Engineer: The target is an NYN domain-containing protein from Acidobacteriota. Its site combines helices, strands and loops, with aromatic and charged side chains. The binder is an antibody Fv.

Target sequence: MGYLIDGNNLMKTLGVNTRKALLDKLFGLAKLKQVSVVFDGGEENFFPHGSSYKGIKVFYSRNSDADSFIKSFVEGSKERHTLVVVTSDLELASYCRRCGAKTISTKDFSSKLKKLKVEKNEKEDLTVKPEEISQWMRYFGVDEND

Starting Fv: VH: QVQLQESGPGLVAPSQSLSITCTVSGFSLTDNAVNWVRQPPGKGLEWLGMILTDGGTDYNSALKSRLSISKDNSKSQVFLKMNSLHTDDTARYYCAREDWNYVDYWGQGTTLTVSS VL: DIVLTQSPASLSASVGETVTITCRASGNVKIFLAWYQQKQGKSPQLLVYYIDYLADGVPSRFSGSGSGTQYSLKINSLQPEDFGSYYCQHTFGSGYTFGGGTKLEIK

In silico complex, binder last:
């Protein structure tokens, strides 16, 4: 498993206005771990539901909300202990931890993400360099043995 | 390109054991669980079990006493073993990748015939 | 273990008709209900996941619905390429199971 992110809350925390801008900031992490983002509301043509954008799986809550989607997923996942839920909802975070998942606030996640921003050439491969991989693993609390 | 390919013995006698290997490419076994599913001729799909990214397993409760699933992450291989075969075990055996709690890629399957 | 009871077991329909296949679970499976299509001689393919989300490339004439223990797959305006077998599956917690399947035949 990997990261399960409340996309709209993280967008607000990062101050980005488009779903693409959010997903672009997650590319470096997506090279290390599986990343899924749940957006509130309906899908867009550019990022259809269930599609993968540069290694990031995109979901929409449609007739629900992102917190409810995340709660249901954690409840039923056998691999919840390998999951890091990114949410600003304290009740959801507490619920996910009681189920056995790890959590990080959108504020803490965004701060660490900015510090670990992967330098990349827009015309080059989006490959994360080996030394940057170690930084990403340390900053996001990723434990390959856990 | 995500790919899964099953390789097995084809024909096995009753009471013997089955071993099938699933070789995967395009993803790591440390990132995705793998499921095993079989389909007897002309019949429906039957879930056999799975192996999680950390090596934990879960099995179909009706078959659990005869099943063992293991993997070698470095070789990108998942192994299904089934003991005490019966003719009812004749089926096409699939391995399939699980992503976010649903199966998204299937192998072609390999046919096992259990016959004396 | 949660048992999925799928109905009907077989169904004959004409091109252009709307068909509905049902899947009843013996317990609540939350969001973890998927549908697979299997054409003759082929591996199954993911059609619908998380109750009502279409897999990539699946036509919009397919739709999933349901909650709790009752789920449905609907095919609007049936096309010749839609015949085959359909299976529901739950992936909630432990002991995944498939429904018994529905064979959809063209009249």
């Amino acid at each position: 498993m990997g990261y399960l992110i409340d996309g709209n809350n993280l967008m607000k925390t990062l101050g980005v206005n488009t779903r693409k801008a959010l997903l672009d900031k997650l590319f470096g992490l997506a090279k290390l771990k599986q990343v899924s983002v749940v957006f509130d509301g309906g899908e867009e043509n550019f990022f259809p539901h269930g599609s993968s954008y540069k290694g990031i799986k995109v979901f929409y809550s449609r007739n629900s909300d992102a917190d409810s989607f995340i709660k249901s997923f954690v409840e039923g996942s056998k691999e919840r202990h390998t999951l890091v839920v990114v949410t600003s909802d304290l009740e959801l975070a507490s619920y996910c931890r009681r189920c056995g998942a790890k959590t990080i606030s959108t504020k803490d996640f965004s701060s660490k993400l900015k510090k670990l921003k992967v330098e990349k050439n827009e015309k080059e491969d989006l490959t994360v360099k080996p030394e940057e991989i170690s930084q990403w693993m340390r900053y996001f609390g990723v434990d390959e043995n856990d | 390109q995500v790919q899964l390919q099953e390789s097995g013995p084809g024909l096995v006698a009753p009471s013997q054991s089955l071993s099938i290997t699933c070789t995967v490419s395009g993803f790591s076994l440390t990132d995705n669980a793998v499921n095993w599913v079989r389909q007897p001729p002309g019949k429906g799909l039957e879930w056999l079990g799975m192996i999680l990214t950390d090596g934990g397993t879960d099995y179909n409760s009706a078959l659990k006493s005869r099943l063992s699933i293991s993997k070698d992450n470095s070789k990108s291989q998942v192994f299904l073993k089934m003991n005490s075969l019966h003719t009812d075990d004749t089926a096409r055996y699939y391995c399939a990748r699980e992503d976010w709690n649903y199966v998204d890629y299937w192998g072609q399957g390999t046919t096992l015939t259990v016959s004396s | 273990d949660i048992v999925l009871t799928q109905s009907p077991a077989s169904l004959s329909a004409s091109v252009g008709e709307t068909v509905t296949i049902t899947c009843r679970a013996s317990g609540n499976v939350k969001i973890f209900l998927a549908w697979y299509q299997q054409k003759q001689g082929k591996s199954p393919q993911l059609l619908v996941y998380y109750i009502d989300y279409l897999a990539d490339g699946v036509p919009s004439r397919f739709s999933g619905s349901g909650s709790g223990t009752q789920y449905s797959l609907k095919i609007n305006s049936l096309q010749p390429e839609d015949f085959g077998s359909y299976y529901c599956q739950h992936t909630f917690g432990s002991g995944y199971t498939f429904g018994g399947g529905t064979k959809l035949e063209i009249k």

Analyst: Every structure and outcome here is computed, not measured, with effects judged from the predicted interface. H: and L: mark the binder's heavy and light chains, and unprefixed residues are the target's. Numbering is sequential along each chain.

Engineer: Each mutant is compared with the reference, the best design so far. H:Asn32 in CDR-H1 hydrogen-bonds to Gln34. Is the H:N32T mutant going to bind worse?

Analyst: No, about equally in the prediction, so the reference stays. Threonine only grazes Gln34, and the H:Asp31 backbone also loses its bond there, suggesting that neither bond contributes much.

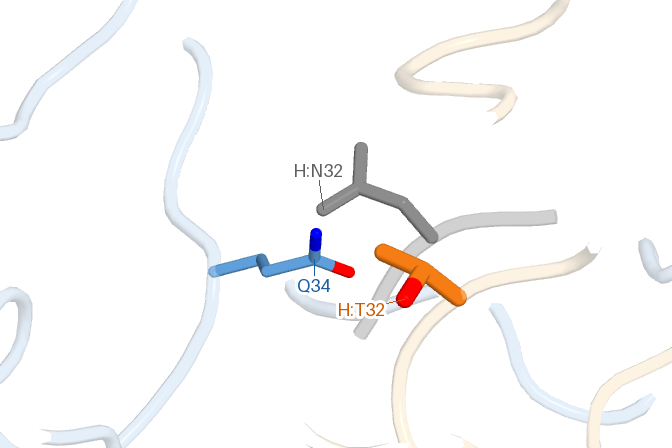
H:N32T beside Gln34, with the old side chain gray, the new one orange and target residues blue. The close-ups each come from a single predicted structure, whose polar contacts are dashed; the text goes by what most predictions agree on, which may be fewer bonds.

Engineer: H:Trp100 in CDR-H3 lies against Met1, Ser36, Lys57, Phe73 and Leu83, and hydrogen-bonds to Ser36. How would you describe the impact of H:W100Y?

Analyst: Strongly positive for predicted binding, and this becomes the reference. Tyrosine contacts Gln34, Phe73, Glu79 and Leu83, and hydrogen-bonds to Thr82 and the Gly2 backbone. A smaller ring with a hydroxyl tip probably suits this partly polar pocket.

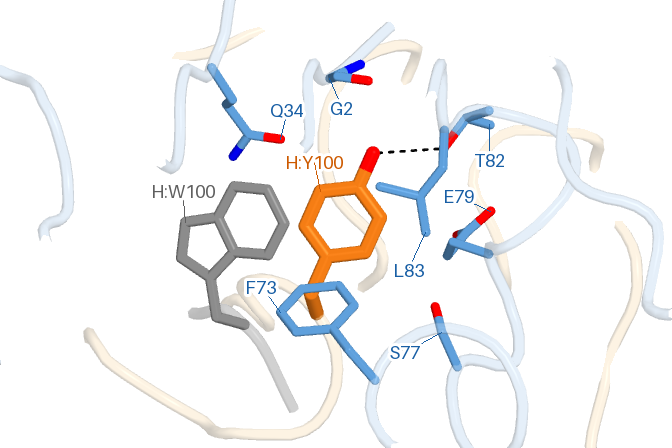
H:W100Y among Gly2, Gln34, Phe73, Glu79, Thr82 and Leu83.

Engineer: H:Asp58 in CDR-H2 forms a salt bridge with Lys78. Does H:D58F strengthen the hold?

Analyst: No, predicted binding gets weaker, so aspartate stays. Phenylalanine still touches Lys78 but cannot pair with its charge, which likely explains the loss.

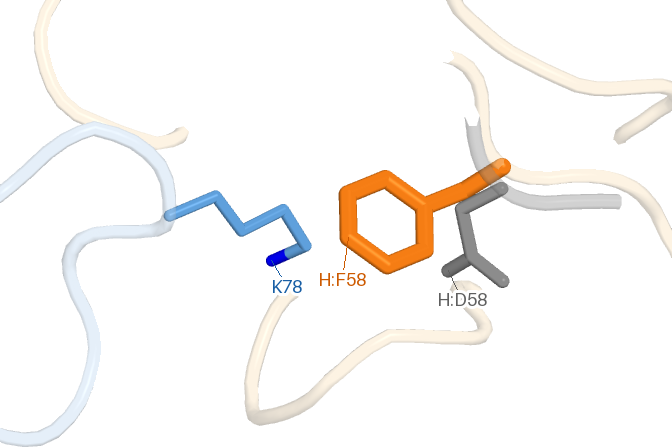
H:D58F beside Lys78.

Engineer: L:Ala55 in CDR-L2 has no lasting target contact. Is binding gained or reduced with L:A55D?

Analyst: Gained, as modelled, and the mutation joins the reference. Aspartate makes no lasting contact either, so the contacts don't explain the improvement.

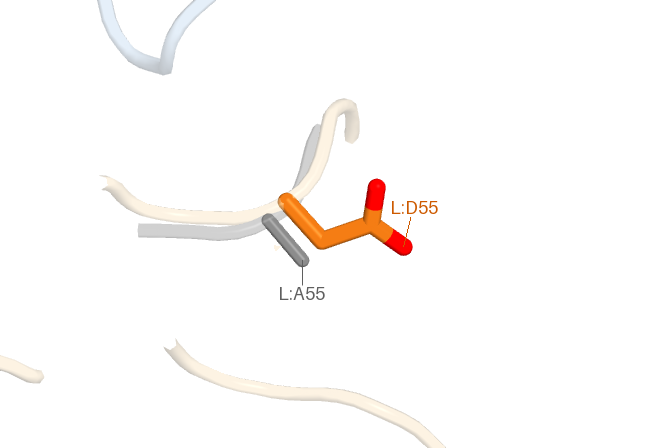
L:A55D, with no target residue near enough to draw.

Engineer: H:Met50 in CDR-H2 rests against Lys78. Will H:M50K bind worse?

Analyst: Yes, far worse by prediction, and it is dropped. No reliable arrangement of the complex emerges. Repulsion between the two lysines is a plausible cause.

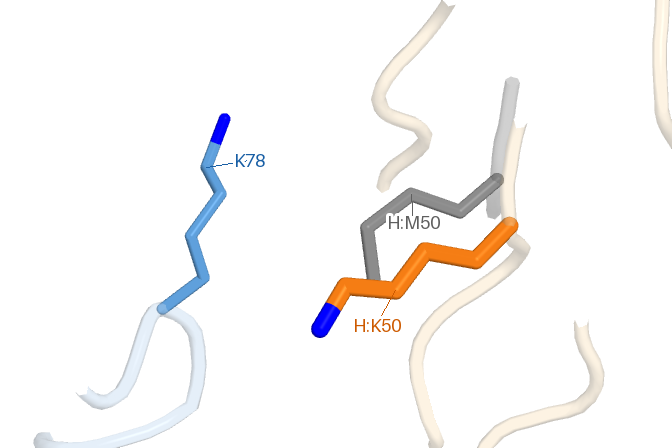
H:M50K with Lys78.

Engineer: H:Tyr100 now contacts Phe73, Glu79 and Leu83 and bonds to Thr82. What impact does H:Y100T have?

Analyst: A strongly negative one on computed binding, so tyrosine remains. Of those partners, threonine keeps only Phe73. It seems too short to fill the pocket.

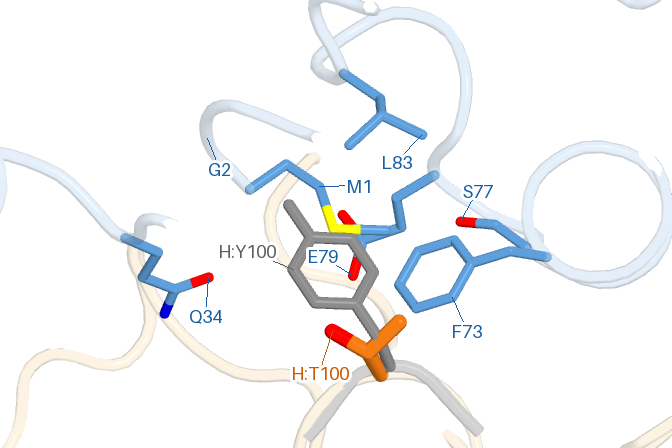
H:Y100T with Phe73, Glu79, Leu83 and their neighbors.

Engineer: H:Leu52 in CDR-H2 leans on Lys78 and Glu79. Does H:L52S tighten binding?

Analyst: No, modelled binding is much weaker, and leucine stays. Serine scarcely reaches Glu79, while H:Tyr100 loses Glu79, Thr82 and Leu83. A longer side chain may both cover the carbon stems of Lys78 and Glu79 and help keep that tyrosine seated.

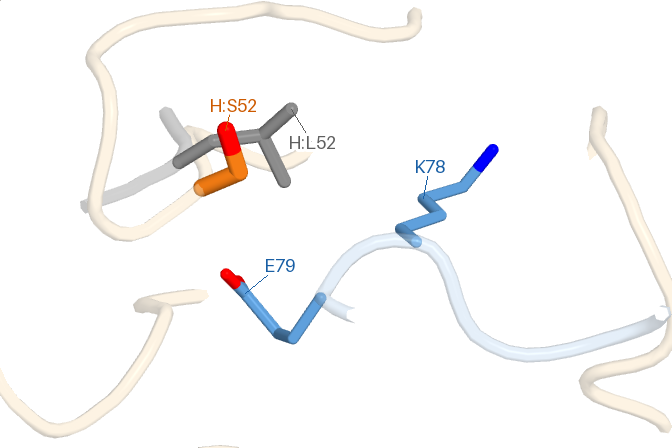
H:L52S beside Lys78 and Glu79.

Engineer: H:Met50 touches Lys78, while H:Asp99 in CDR-H3 bonds to Gln34 and pairs with Lys57. Is binding gained or reduced with H:M50W plus H:D99Q?

Analyst: Reduced, in the prediction, so neither is kept. Tryptophan still touches Lys78 and glutamine still bonds to Gln34, but the Lys57 salt bridge goes, and Lys78 switches from H:Asp58 to H:Glu98. Disturbed charge pairing may be responsible, though neither mutation can be singled out.

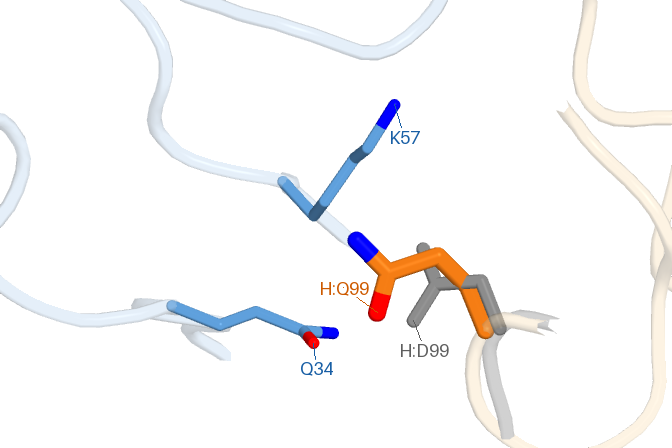
H:D99Q beside Gln34 and Lys57.

Engineer: H:Thr53 in CDR-H2 bonds to Glu79 through both backbone and side chain, and H:Tyr100 sits among Phe73, Glu79, Thr82 and Leu83. Is H:T53Y with H:Y100L going to bind worse?

Analyst: Yes, it is predicted to be far worse, and the reference stands. The binder's placement is too uncertain to read contacts. Crowding near Glu79 or losing the pocket's aromatic ring could each contribute.

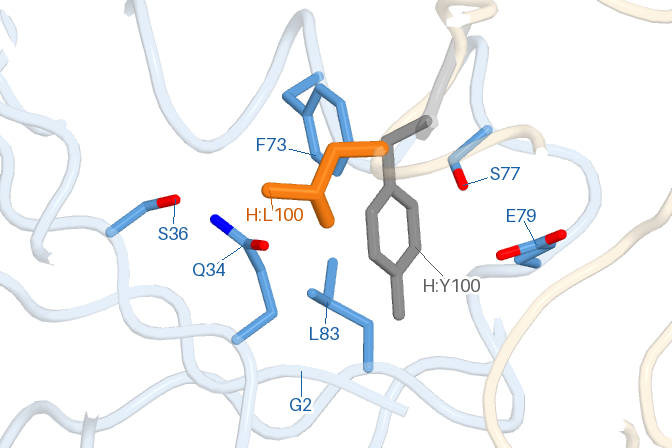
H:Y100L with Gln34, Phe73, Glu79 and Leu83.

Engineer: H:Asn101 in CDR-H3 hydrogen-bonds to Ser77 and the Gly76 backbone. How would you describe the effect of H:N101T?

Analyst: Negative for expected binding, so asparagine stays. Threonine touches Ser77 but makes neither bond, and the H:Asp99 bridge to Lys57 disappears. Its shorter, branched side chain may position its polar group poorly.

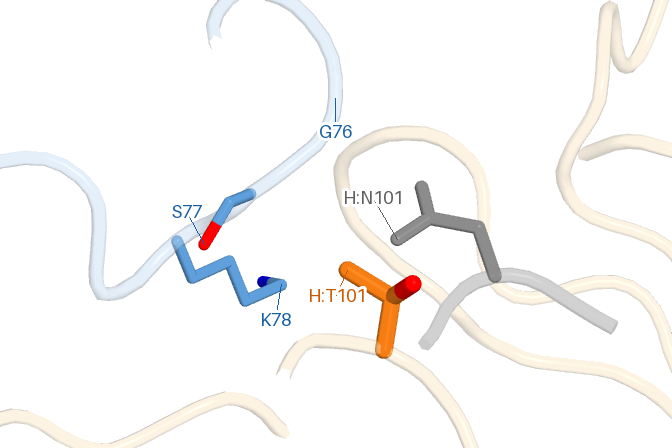
H:N101T beside Gly76, Ser77 and Lys78.

Engineer: L:Phe32 in CDR-L1 covers Ser72, Phe73 and Gly76, and L:Tyr50 in CDR-L2 meets Phe59 and Phe73. Do L:F32K and L:Y50F together strengthen the hold?

Analyst: Yes, they strengthen predicted binding, and both enter the reference. Lysine bonds to the backbones of Ser72, Phe73 and Glu75, while phenylalanine keeps both aromatic partners. The lysine's charge may suit carbonyls exposed at the helix end, but the credit belongs to the pair. Meanwhile, H:Tyr100 trades its Thr82 bond for the Phe73 backbone, H:Asp99 loses its Lys57 bridge, and H:Asn101 loses its Gly76 bond.

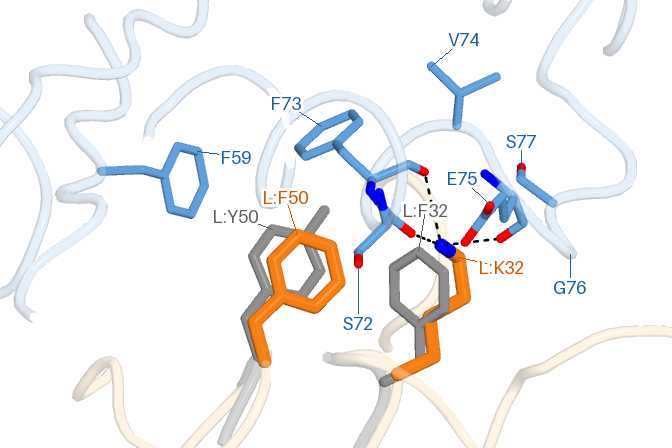
L:F32K and L:Y50F with Phe59 and the stretch from Ser72 to Ser77.

Engineer: That leaves H:Asp99 bonded to Gln34. Is binding gained or reduced with H:D99G?

Analyst: Neither; computed binding is about unchanged, and the reference stays. Glycine hardly meets Gln34, but H:Tyr100 picks up contacts with Gln34 and Gly2, which may compensate.

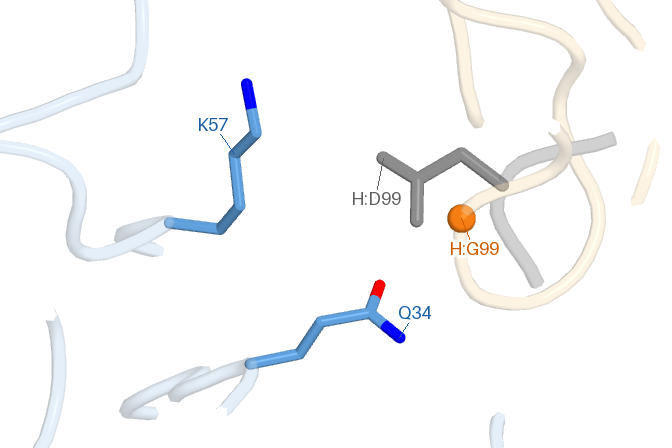
H:D99G with Gln34 and Lys57.

Engineer: H:Asn101 still touches and bonds to Ser77. Will H:N101D bind worse?

Analyst: No, about equally as modelled, and it isn't carried forward. Aspartate keeps both interactions. Unlike threonine, it shares asparagine's shape, so geometry probably matters more than charge here.

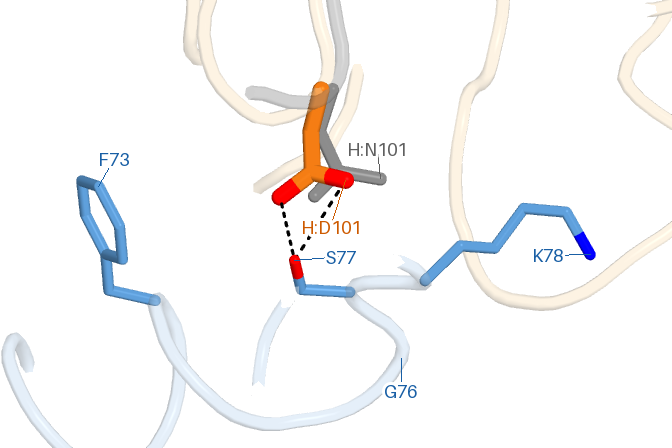
H:N101D near Phe73, Gly76, Ser77 and Lys78.

Engineer: H:Leu52 still lies along Lys78 and Glu79. What is the impact of H:L52Q?

Analyst: Negligible, by prediction, so leucine remains. Glutamine preserves both contacts and adds a bond to the Lys78 backbone. Set beside serine, this suggests that reach counts for more than hydrophobicity.

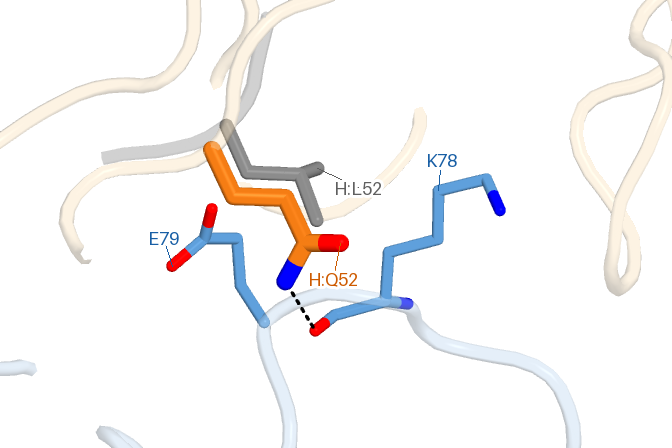
H:L52Q beside Lys78 and Glu79.

Engineer: L:Gly95 in CDR-L3 just brushes Lys78. Does L:G95E strengthen binding?

Analyst: No, predicted binding stays roughly where it was, as does the reference. Glutamate also only brushes Lys78, apparently not placed to form a salt bridge.

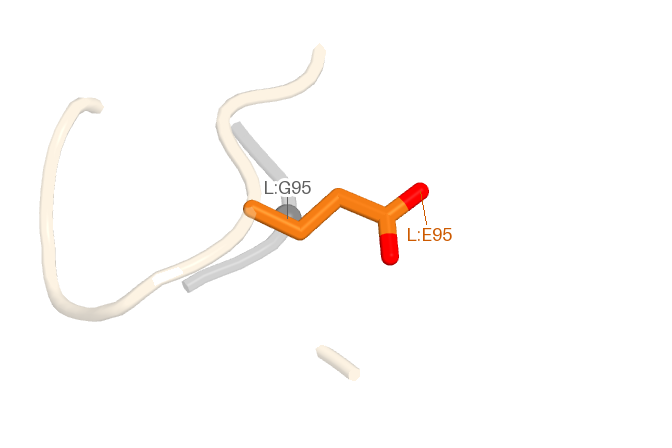
L:G95E, with no target residue near enough to draw.

Engineer: L:Asp52 in CDR-L2 has a salt bridge with Arg62. Is binding gained or reduced with L:D52G?

Analyst: Neither, to judge from the prediction, so aspartate stays. Glycine has no persistent target contact. The bridge may be worth little because water competes for both charges.

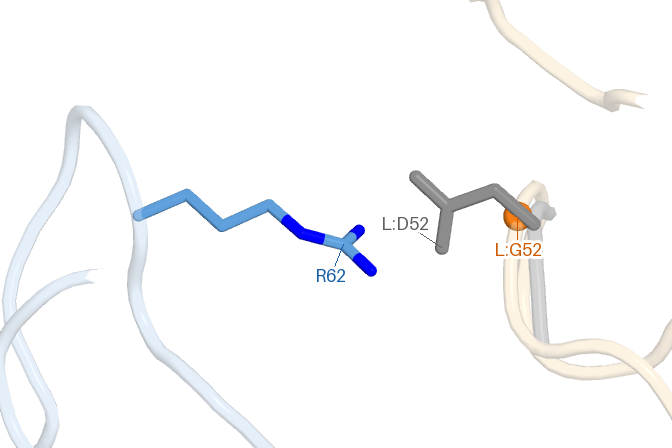
L:D52G with Arg62.

Engineer: L:Tyr53 in CDR-L2 contacts Ser51, Phe59, Arg62 and Phe69, and bonds to the Tyr60 backbone. Is L:Y53M going to bind worse?

Analyst: Yes, modelled binding is worse, and tyrosine is kept. Methionine touches His49, Gly50, Phe59 and Phe69 but lacks the Tyr60 bond. Nearby, L:Leu54 and L:Asp56 lose their bonds to the loop bearing Ser51 and Ser52. The rigid ring and its hydroxyl probably anchor this edge.

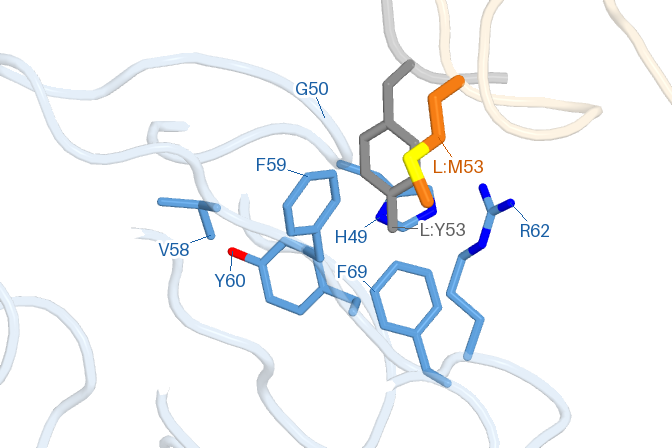
L:Y53M among His49, Gly50, Phe59, Tyr60, Arg62 and Phe69.

Engineer: Which design is best overall?

Analyst: The one carrying H:W100Y, L:A55D, L:F32K and L:Y50F. It is predicted to bind far better than the start, with a confidently modelled interface.

Final Fv: VH: QVQLQESGPGLVAPSQSLSITCTVSGFSLTDNAVNWVRQPPGKGLEWLGMILTDGGTDYNSALKSRLSISKDNSKSQVFLKMNSLHTDDTARYYCAREDYNYVDYWGQGTTLTVSS VL: DIVLTQSPASLSASVGETVTITCRASGNVKIKLAWYQQKQGKSPQLLVYFIDYLDDGVPSRFSGSGSGTQYSLKINSLQPEDFGSYYCQHTFGSGYTFGGGTKLEIK

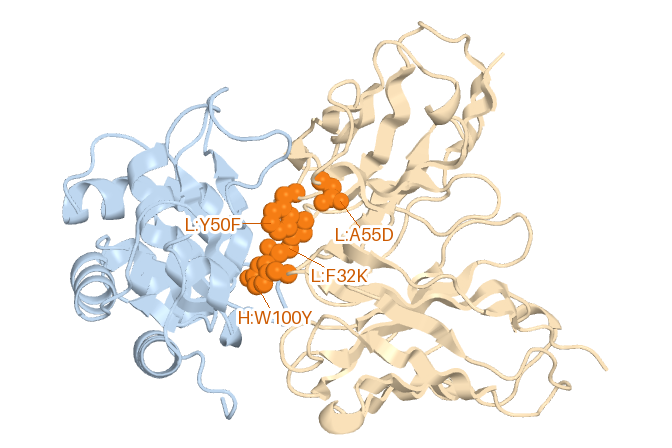
The final complex, with the target pale blue, the binder pale orange and side chains that differ from the start as orange spheres.

Engineer: So what does this target want from a binder?

Analyst: The predictions favor tyrosine at H:100, in the pocket by Phe73, Glu79 and Leu83. Around Lys78 and Glu79, they favor aspartate at H:58 and the reach of leucine or glutamine at H:52. Ser77 is suited by asparagine or aspartate at H:101.

On the light chain, they favor tyrosine at L:53, and lysine at L:32 against the helix end together with phenylalanine at L:50 by Phe59 and Phe73. Aspartate at L:55 helps for no evident reason. H:32, H:99, L:52 and L:95 each tolerate the mutation tried there alone.

They argue against lysine at H:50 beside Lys78, serine at H:52, threonine at H:100 or H:101, and nonpolar replacements that give up the bonds of H:Asp58 or L:Tyr53.